# Fitting a nanobody to a DUF192 domain

The surface this nanobody covers, on a DUF192 domain-containing protein from Marinobacter, is made of strands and their adjoining loops. It offers a patch of valines and leucines, with acidic side chains and a few basic ones alongside. All the structures and binding effects described here are computed, and none has been measured.

Target sequence: MSSPVHHPRIIVASLLLTLAGCVHSNELSFESETACLMNDVQSIAIDIEVARSSEQRQQGLMGRTTLGKTDGMLFVYKDKRPPSHTFWMRNTLIPLDIAFIDSSGTIRAINTMEPCSNDVLRCPTYPAGASFTLALEMNKGYFAQNGFAVGHRFALNDICQ

Starting nanobody: QVQLVESGGGLVQPGGSLRLSCAASGFTFRKYALGWFRQDPGKEREFVAALQWLLGFEAYADSVKGRFTISRDNAKNTLYLQMNNPKPEDTAVYYCARNRTWLLSEAAEKYAYWGQGTQVTVSS

This is the structural model for those sequences.
């Protein structure tokens, strides 16, 4: 009953399931939905795919060569994750920013992550730096370019205005 | 406009089963947290169960865990409460409710839209 060590690496790098076959057996589908990002002056609609199972979160945006300007992926955790929880970019081929969002929908940290191909021996990991239950990946630069920062909000409301 | 209509209430024997339904309209069903509450005469509404489907969150009151199951049908925009092994203390008017926001909550004051209720009576 000891504390799990290496949770982020075990969760992220489920090595027993990755690409063991040559048949792309790890293809997944994700529910898609619209969502809102809000600051003091505006609300902007974004289009998200939702990764809520362990397998979906592990897949993430791996293998994608493009991500639409307002497209993103929302990673959902049922238990609050600590600031030390890490993300990595193995086989993630586009640069991303990631917002870590608490259970009230407030952004608590935003980090930049660089691509890392399968060719490298090790991919860096990126700690969250804040507690969170949701993580939102967008193209690198998206949050700053659109005026979103720590303290601003994410929501699933029907109307983004 | 948001509408929630409960059905499926009635008389059930202890140890039996009953399934409540809540037909929903006027909002994007899969984005909002929806819940079941119940109320005895002269008492405040009590949380029973809630579901936020898009994010995969569920919650149950301790008194119903293992006996009741919340679920939904997206094609029919219908929320369900499956009541297995009901007990006399489960006798109440059951209400379907939607949170004002997308957030899941056990607190009745967070819910802005309510159905008219359906009576469940567990015979003694």
């Amino acid at each position: 009953m000891s504390s799990p060590v290496h949770h982020p690496r075990i969760i992220v790098a489920s090595l027993l399931l990755t690409l063991a076959g040559c048949v792309h057996s790890n293809e997944l589908s994700f529910e898609s939905e619209t969502a809102c990002l809000m600051n003091d002056v505006q609300s902007i609609a974004i289009d998200i795919e939702v990764a809520r199972s362990s397998e979906q979160r592990q897949q993430g945006l791996m293998g994608r060569t493009t991500l639409g300007k307002t497209d993103g992926m929302l990673f959902v955790y049922k238990d609050k994750r600590p600031p030390s929880h890490t993300f990595w970019m193995r086989n993630t081929l586009i640069p991303l920013d990631i917002a870590f969002i608490d259970s009230s929908g407030t952004i608590r940290a935003i980090n930049t992550m660089e691509p890392c191909s399968n060719d490298v021996l090790r991919c860096p990991t990126y700690p969250a730096g804040a507690s969170f239950t949701l993580a939102l990946e967008m193209n690198k630069g998206y949050f700053a370019q659109n005026g979103f920062a720590v303290g601003h909000r994410f929501a699933l409301n029907d109307i983004c205005q | 406009q948001v509408q929630l209509v409960e059905s499926g209430g009635g008389l059930v024997q202890p140890g039996g089963s009953l399934r409540l339904s809540c037909a929903a309209s006027g909002f994007t069903f899969r984005k909002y947290a929806l819940g079941w509450f119940r109320q005895d005469p002269g008492k405040e509404r009590e949380f029973v169960a809630a579901l936020q489907w898009l994010l995969g969150f569920e919650a149950y009151a301790d008194s119903v865990k293992g006996r009741f199951t919340i679920s939904r049908d997206n094609a029919k925009n219908t929320l369900y409460l499956q009541m297995n092994n009901p007990k006399p203390e489960d006798t109440a008017v059951y209400y379907c409710a939607r949170n004002r926001t997308w957030l899941l909550s056990e607190a009745a004051e967070k819910y802005a839209y309510w159905g008219q209720g359906t009576q469940v009576t567990v015979s003694s």

Numbering is sequential along each chain and follows no antibody scheme. At the outset, the binder's CDR1 faces target Glu31, Glu33 and Asp158, CDR2 lies over target Val50, Arg52 and Val76, and CDR3 reaches target Leu134 and Phe154. All three loops touch target Leu156. Each candidate is an edited copy of the parent sequence, the best binder design so far, and is compared with it.

## Candidate 1

Under the edits Trp53 to Asn and Leu54 to Ala, predicted affinity drops sharply. In the parent, binder Trp53 rests against target Glu31 and Arg52, binder Leu54 lies against target Glu33, Val50 and Leu156, and both backbones hydrogen-bond to target Arg52. The candidate cannot be placed reliably. Lost nonpolar surface is a plausible cause, though this pairing cannot separate the edits.

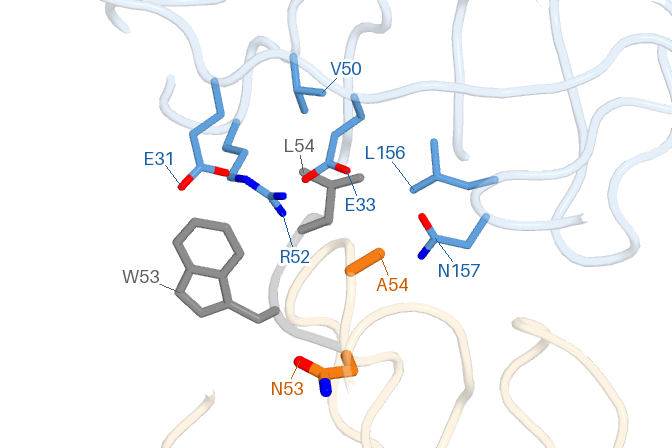
Trp53 to Asn and Leu54 to Ala, with old side chains gray, new ones orange, and target residues including Glu33, Val50 and Arg52 blue. Throughout, dashed lines are the polar contacts of just the one model drawn; a bond that most other predictions lack is treated as absent in the text.

## Candidate 2

With Thr28 to Arg and Lys31 to Ile in place, the binder is predicted to outbind the parent sequence, and both edits are carried forward. Binder Thr28 bonds only to target Asp158, while binder Lys31 forms salt bridges with target Glu33 and Asp158 and hydrogen-bonds to nearby backbone.

The new Arg28 takes over much of that polar work, pairing with target Glu33 and bonding to the backbone of Thr34, Asn157 and Asp158. Binder Ile31 sits against target Glu33, Leu156 and Asn157. This division of polar and nonpolar labor seems to outweigh a hydrogen bond lost by binder Tyr32.

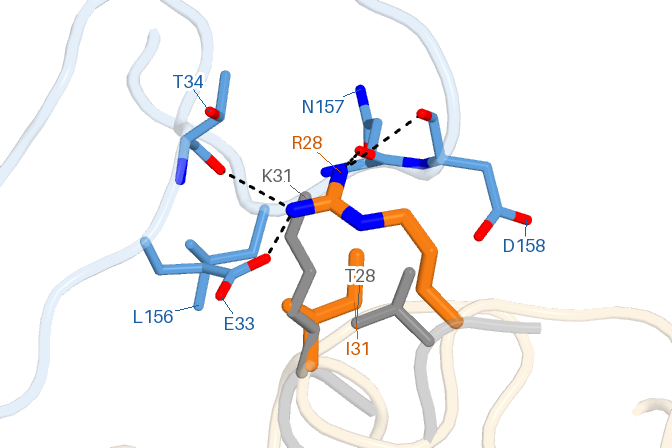
Thr28 to Arg and Lys31 to Ile beside target Glu33, Thr34, Leu156, Asn157 and Asp158.

## Candidate 3

If Leu54 to Pro were made, binding would be expected to suffer badly. Proline keeps target Leu156 and picks up Val76, but gives up the leucine's contacts with target Glu33 and Val50. Binder positions 53 and 54 both lose their backbone hydrogen bonds to target Arg52, suggesting that the rigid ring changes how the loop sits.

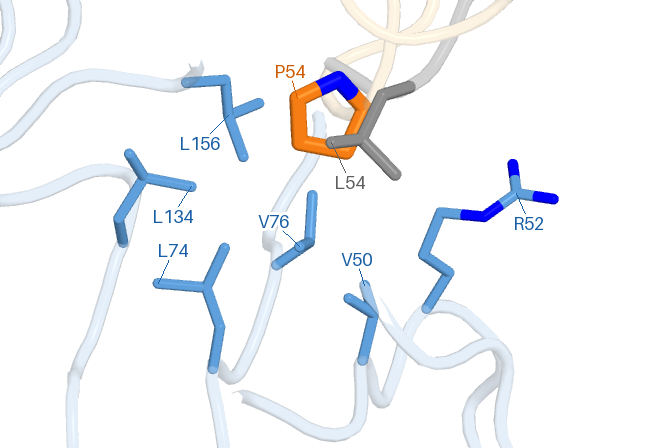
Leu54 to Pro, with the old binder laid onto the new pose, near target Val50, Arg52, Val76 and Leu156.

## Candidate 4

If Arg28 to Tyr and Leu55 to His are introduced, the prediction is that binding will weaken greatly. No dependable pose emerges, so the explanation rests on the parent. Tyrosine cannot replace the arginine's salt bridge to target Glu33, and histidine brings polarity where leucine meets target Val76 and Leu156. Either could be costly.

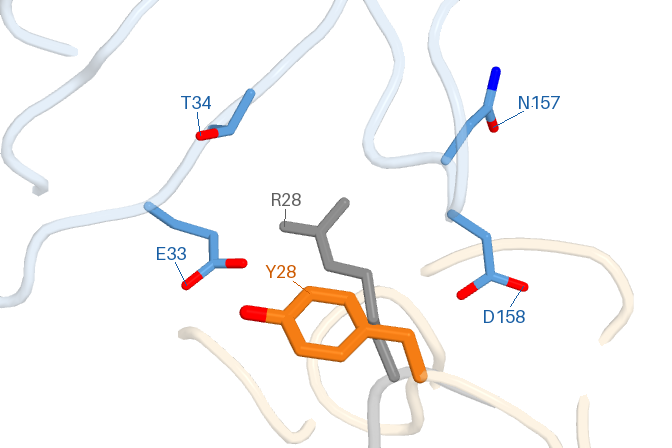
Arg28 to Tyr, laid onto the earlier design's pose, beside target Glu33, Thr34, Asn157 and Asp158.

## Candidate 5

Under Phe27 to Gln, Ile31 to Phe and Phe57 to Lys, computed affinity falls steeply. In the parent, binder Phe27 only grazes target Asp158, binder Ile31 fits against target Leu156 and its surroundings, and binder Phe57 covers target Val76, Tyr77 and Lys78. The candidate's placement is uncertain. Crowding at binder position 31 and a new positive charge near target Lys78 are both possible causes.

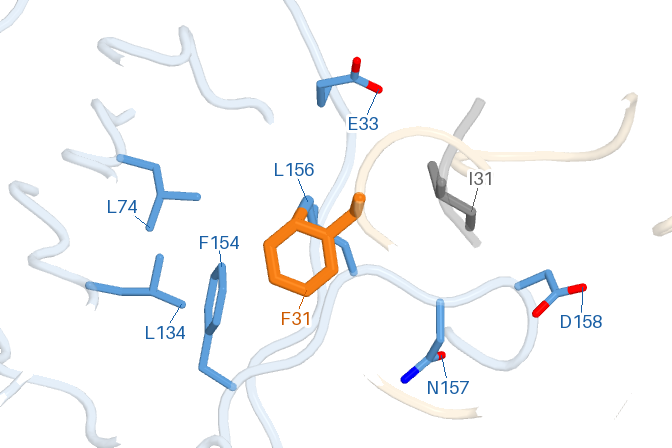
Ile31 to Phe among target residues including Glu33, Leu156, Asn157 and Asp158.

## Candidate 6

With Arg28 to Lys and Arg30 to His in place, the modelled binder underperforms the parent sequence. Binder Lys28 keeps the salt bridge to target Glu33 but loses the hydrogen bonds to the target's backbone. Binder Arg30 bridges target Glu31 and Glu33 and bonds to the backbone of Ser32, whereas histidine reaches only Glu33. Arginine's broad, branched tip apparently supplies more here than charge alone.

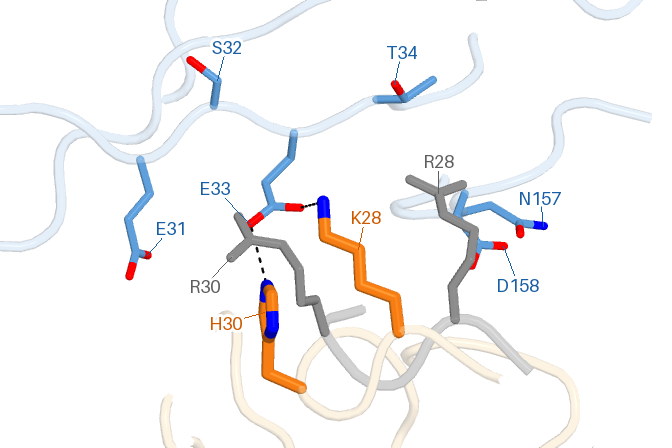
Arg28 to Lys and Arg30 to His beside target Glu31, Ser32, Glu33 and Asp158.

## Candidate 7

If Arg30 to Asn, Leu54 to Tyr and Phe57 to Met were made, predicted binding would be severely compromised. There is no trustworthy pose to inspect. Asparagine removes the charge facing target Glu31 and Glu33, tyrosine may be too large for the leucine's place by target Val50, and methionine removes a ring from target Val76. Their separate effects are unknown.

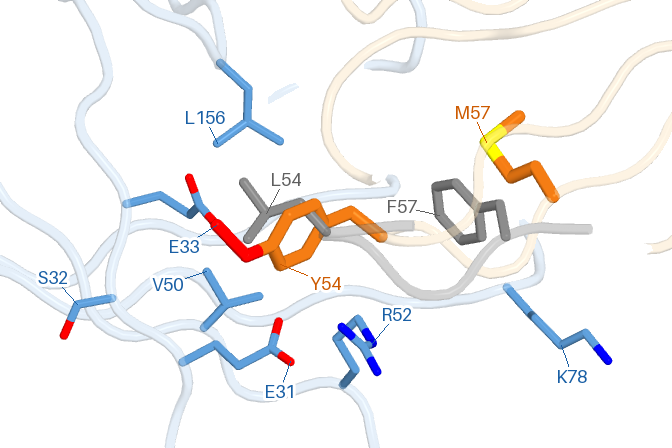
Leu54 to Tyr and Phe57 to Met near target Glu33, Val50, Arg52, Lys78 and Leu156.

## Candidate 8

If Trp53 to Val is introduced, binding is predicted to improve, and this candidate becomes the parent sequence. The tryptophan's contacts with target Glu31 and Arg52 disappear, and valine makes no lasting contact of its own. However, binder Leu54 now reaches target Glu31, binder Leu55 reaches target Leu134, and binder Ile31 replaces Arg28 in packing against target Asp158. Removing the bulky ring may let its neighbors settle more closely.

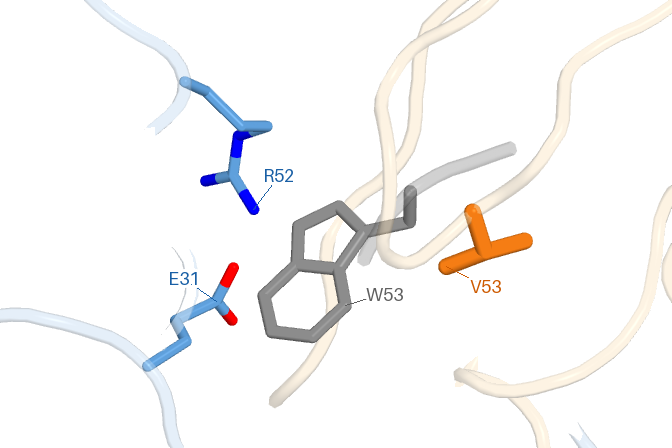
Trp53 to Val with target Glu31 and Arg52.

## Candidate 9

Under Leu55 to Met and Gly56 to Phe, predicted affinity moves far downward. Methionine retains the leucine's contacts with target Val76, Leu134 and Leu156 and adds Phe154. The new phenylalanine only brushes target Arg52 and Lys78, and binder Leu54 loses target Glu31. These small shifts do not explain so large a loss, though the loop may need glycine's backbone freedom.

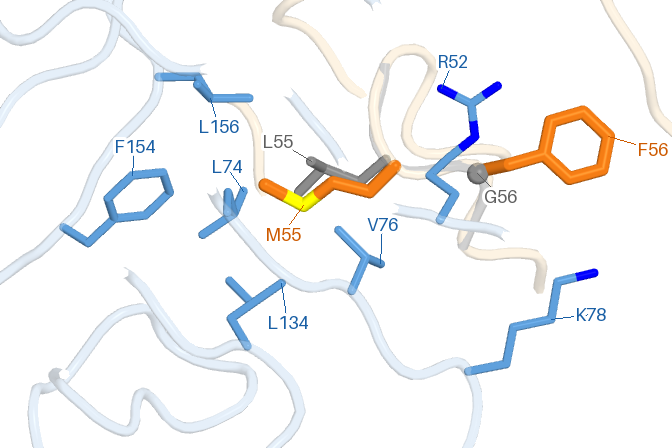
Leu55 to Met and Gly56 to Phe near target Arg52, Val76, Lys78, Leu134 and Phe154.

## Candidate 10

With Ile31 to Leu, Leu55 to Tyr and Phe57 to Trp in place, the binder is predicted to fall far short of the parent sequence. Tyrosine adds contact with target Leu74, and tryptophan adds a hydrogen bond to the backbone of target Tyr77. But binder position 31 loses target Asn157, binder Arg28 loses its bonds to the backbone of target Asn157 and Asp158, and binder Leu54 leaves target Glu31. The local gains may come at the cost of CDR1's fit.

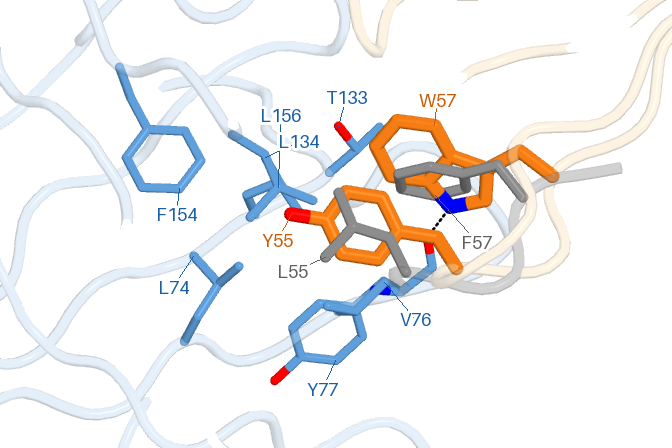
Leu55 to Tyr and Phe57 to Trp beside target Leu74, Val76, Tyr77 and Leu134.

## Candidate 11

If Ala108 to Leu were made, predicted binding would be essentially untouched. Neither side chain at this CDR3 position makes persistent contact with the target, which fits the result. The parent sequence stays as it is.

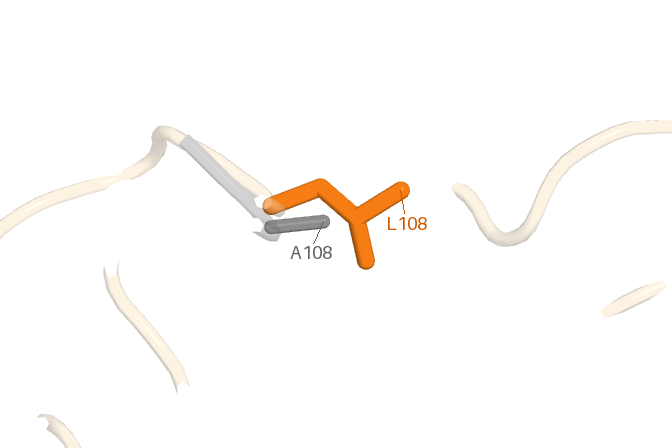
Ala108 to Leu, with no target residue close enough to be drawn.

## Candidate 12

If Leu34 to Met, Phe57 to Trp and Ala108 to Leu are introduced, binding is expected to strengthen, and all three edits are kept. Binder positions 34 and 108 have no stable target contact before or after. Like the phenylalanine, binder Trp57 covers target Val76 and Leu134, but it trades contact with target Thr133 for a hydrogen bond to the backbone of Tyr77.

Elsewhere, binder Arg72 in the framework gains a salt bridge to target Glu31, and binder Trp102 reaches target Ser104. The new tryptophan, whose ring can donate a hydrogen bond, is a tempting explanation, but no candidate isolates it.

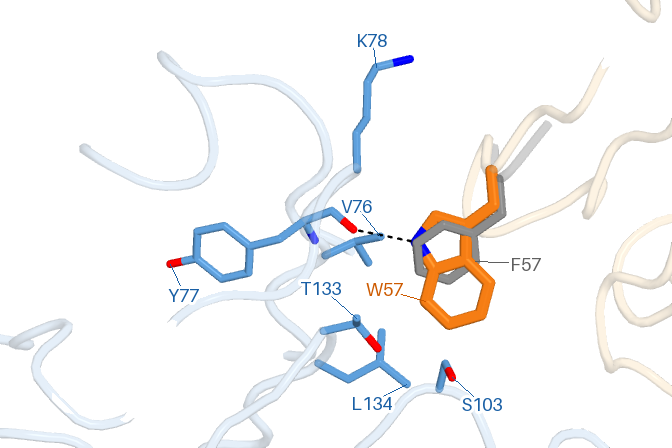
Phe57 to Trp beside target Val76, Tyr77, Thr133 and Leu134.

## Candidate 13

Under Trp102 to Tyr, computed affinity declines. Tyrosine stays against target Phe154, Ala155 and Leu156 and hydrogen-bonds to the backbone of Phe154, but loses the tryptophan's reach to target Ser104, Gly105 and Leu134. Binder Arg72 also loses its salt bridge. Broad coverage seems to be worth more here than the added hydrogen bond.

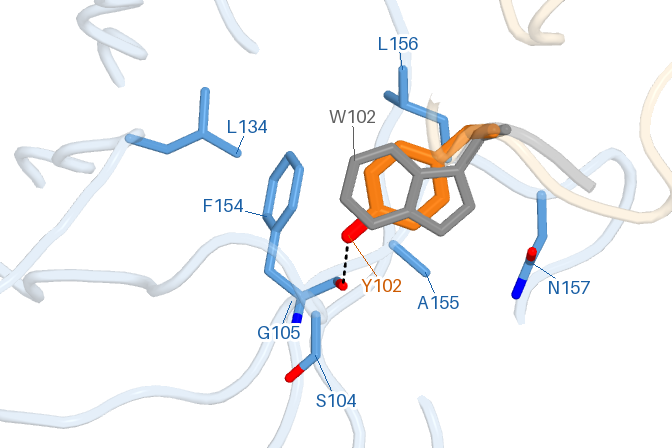
Trp102 to Tyr among target Ser104, Gly105, Leu134, Phe154 and Leu156.

## Candidate 14

With Arg28 to Pro, Ile31 to Gly and Leu55 to Phe in place, the binder is predicted to bind less well than the parent sequence. Proline forfeits the arginine's salt bridge and hydrogen bonds, and glycine merely skims target Leu156 and Asn157. Binder Arg72 and Asn74 both let go of target Glu31. Phenylalanine adds target Leu74 and Leu134, apparently too little to compensate.

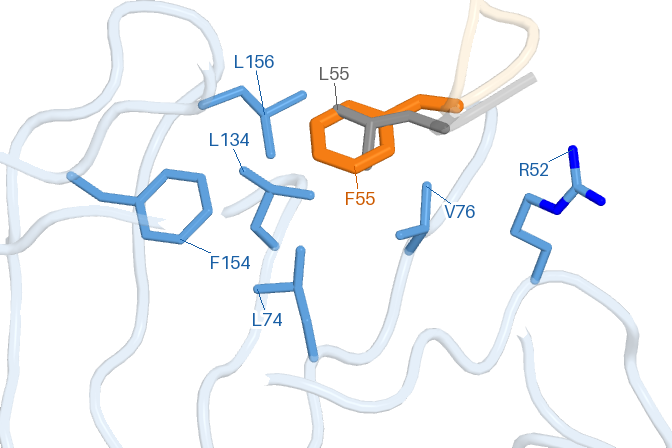
Leu55 to Phe near target Leu74, Val76, Leu134 and Leu156.

## Candidate 15

If Leu55 to Tyr, Trp57 to Leu and Trp102 to Phe were made, modelled binding would be much weaker. The complex has no convincing pose. Judging from the parent, leucine cannot supply the side-chain hydrogen bond to target Tyr77, phenylalanine offers less surface to target Phe154 and its surroundings, and tyrosine may fit poorly by target Val76 and Leu156.

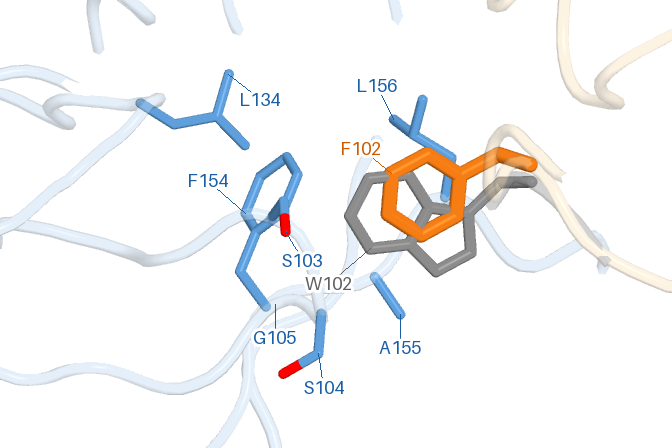
Trp102 to Phe, laid onto the earlier design's pose, near target Ser104, Leu134, Phe154 and Leu156.

## The resulting design

Candidate 12 is the best overall, with a confidently modelled interface and far better predicted binding than the start. It carries Thr28 to Arg, Lys31 to Ile, Leu34 to Met, Trp53 to Val, Phe57 to Trp and Ala108 to Leu.

Final sequence: QVQLVESGGGLVQPGGSLRLSCAASGFRFRIYAMGWFRQDPGKEREFVAALQVLLGWEAYADSVKGRFTISRDNAKNTLYLQMNNPKPEDTAVYYCARNRTWLLSEALEKYAYWGQGTQVTVSS

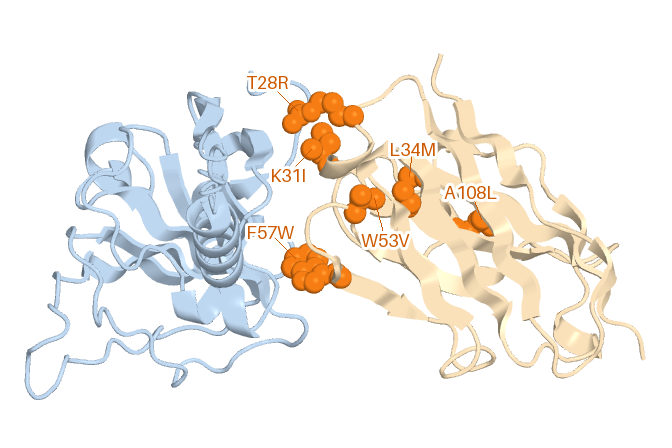
The whole final complex, with the target pale blue, the binder pale orange, and side chains that differ from the start as orange spheres.

## What this target wants from a binder

The predictions favor arginines at binder positions 28 and 30, which between them pair with target Glu31 and Glu33 and bond to exposed backbone, supported by binder Arg72 and Asn74. Around target Leu156 they favor nonpolar side chains: the binder's aliphatic Ile31, Leu54 and Leu55, and the broad ring of Trp102. Binder Trp57 combines packing on target Val76 with a hydrogen bond to the backbone, while position 53 does better with valine than with tryptophan.

They argue against proline at binder position 54, a smaller ring at 102, and giving up the CDR1 arginines. Every candidate replacing binder Leu55 or Gly56 also fares worse, although always with other edits present. An added contact is a poor guide by itself, because the predictions tend to disfavor designs that gain one while loosening contacts elsewhere.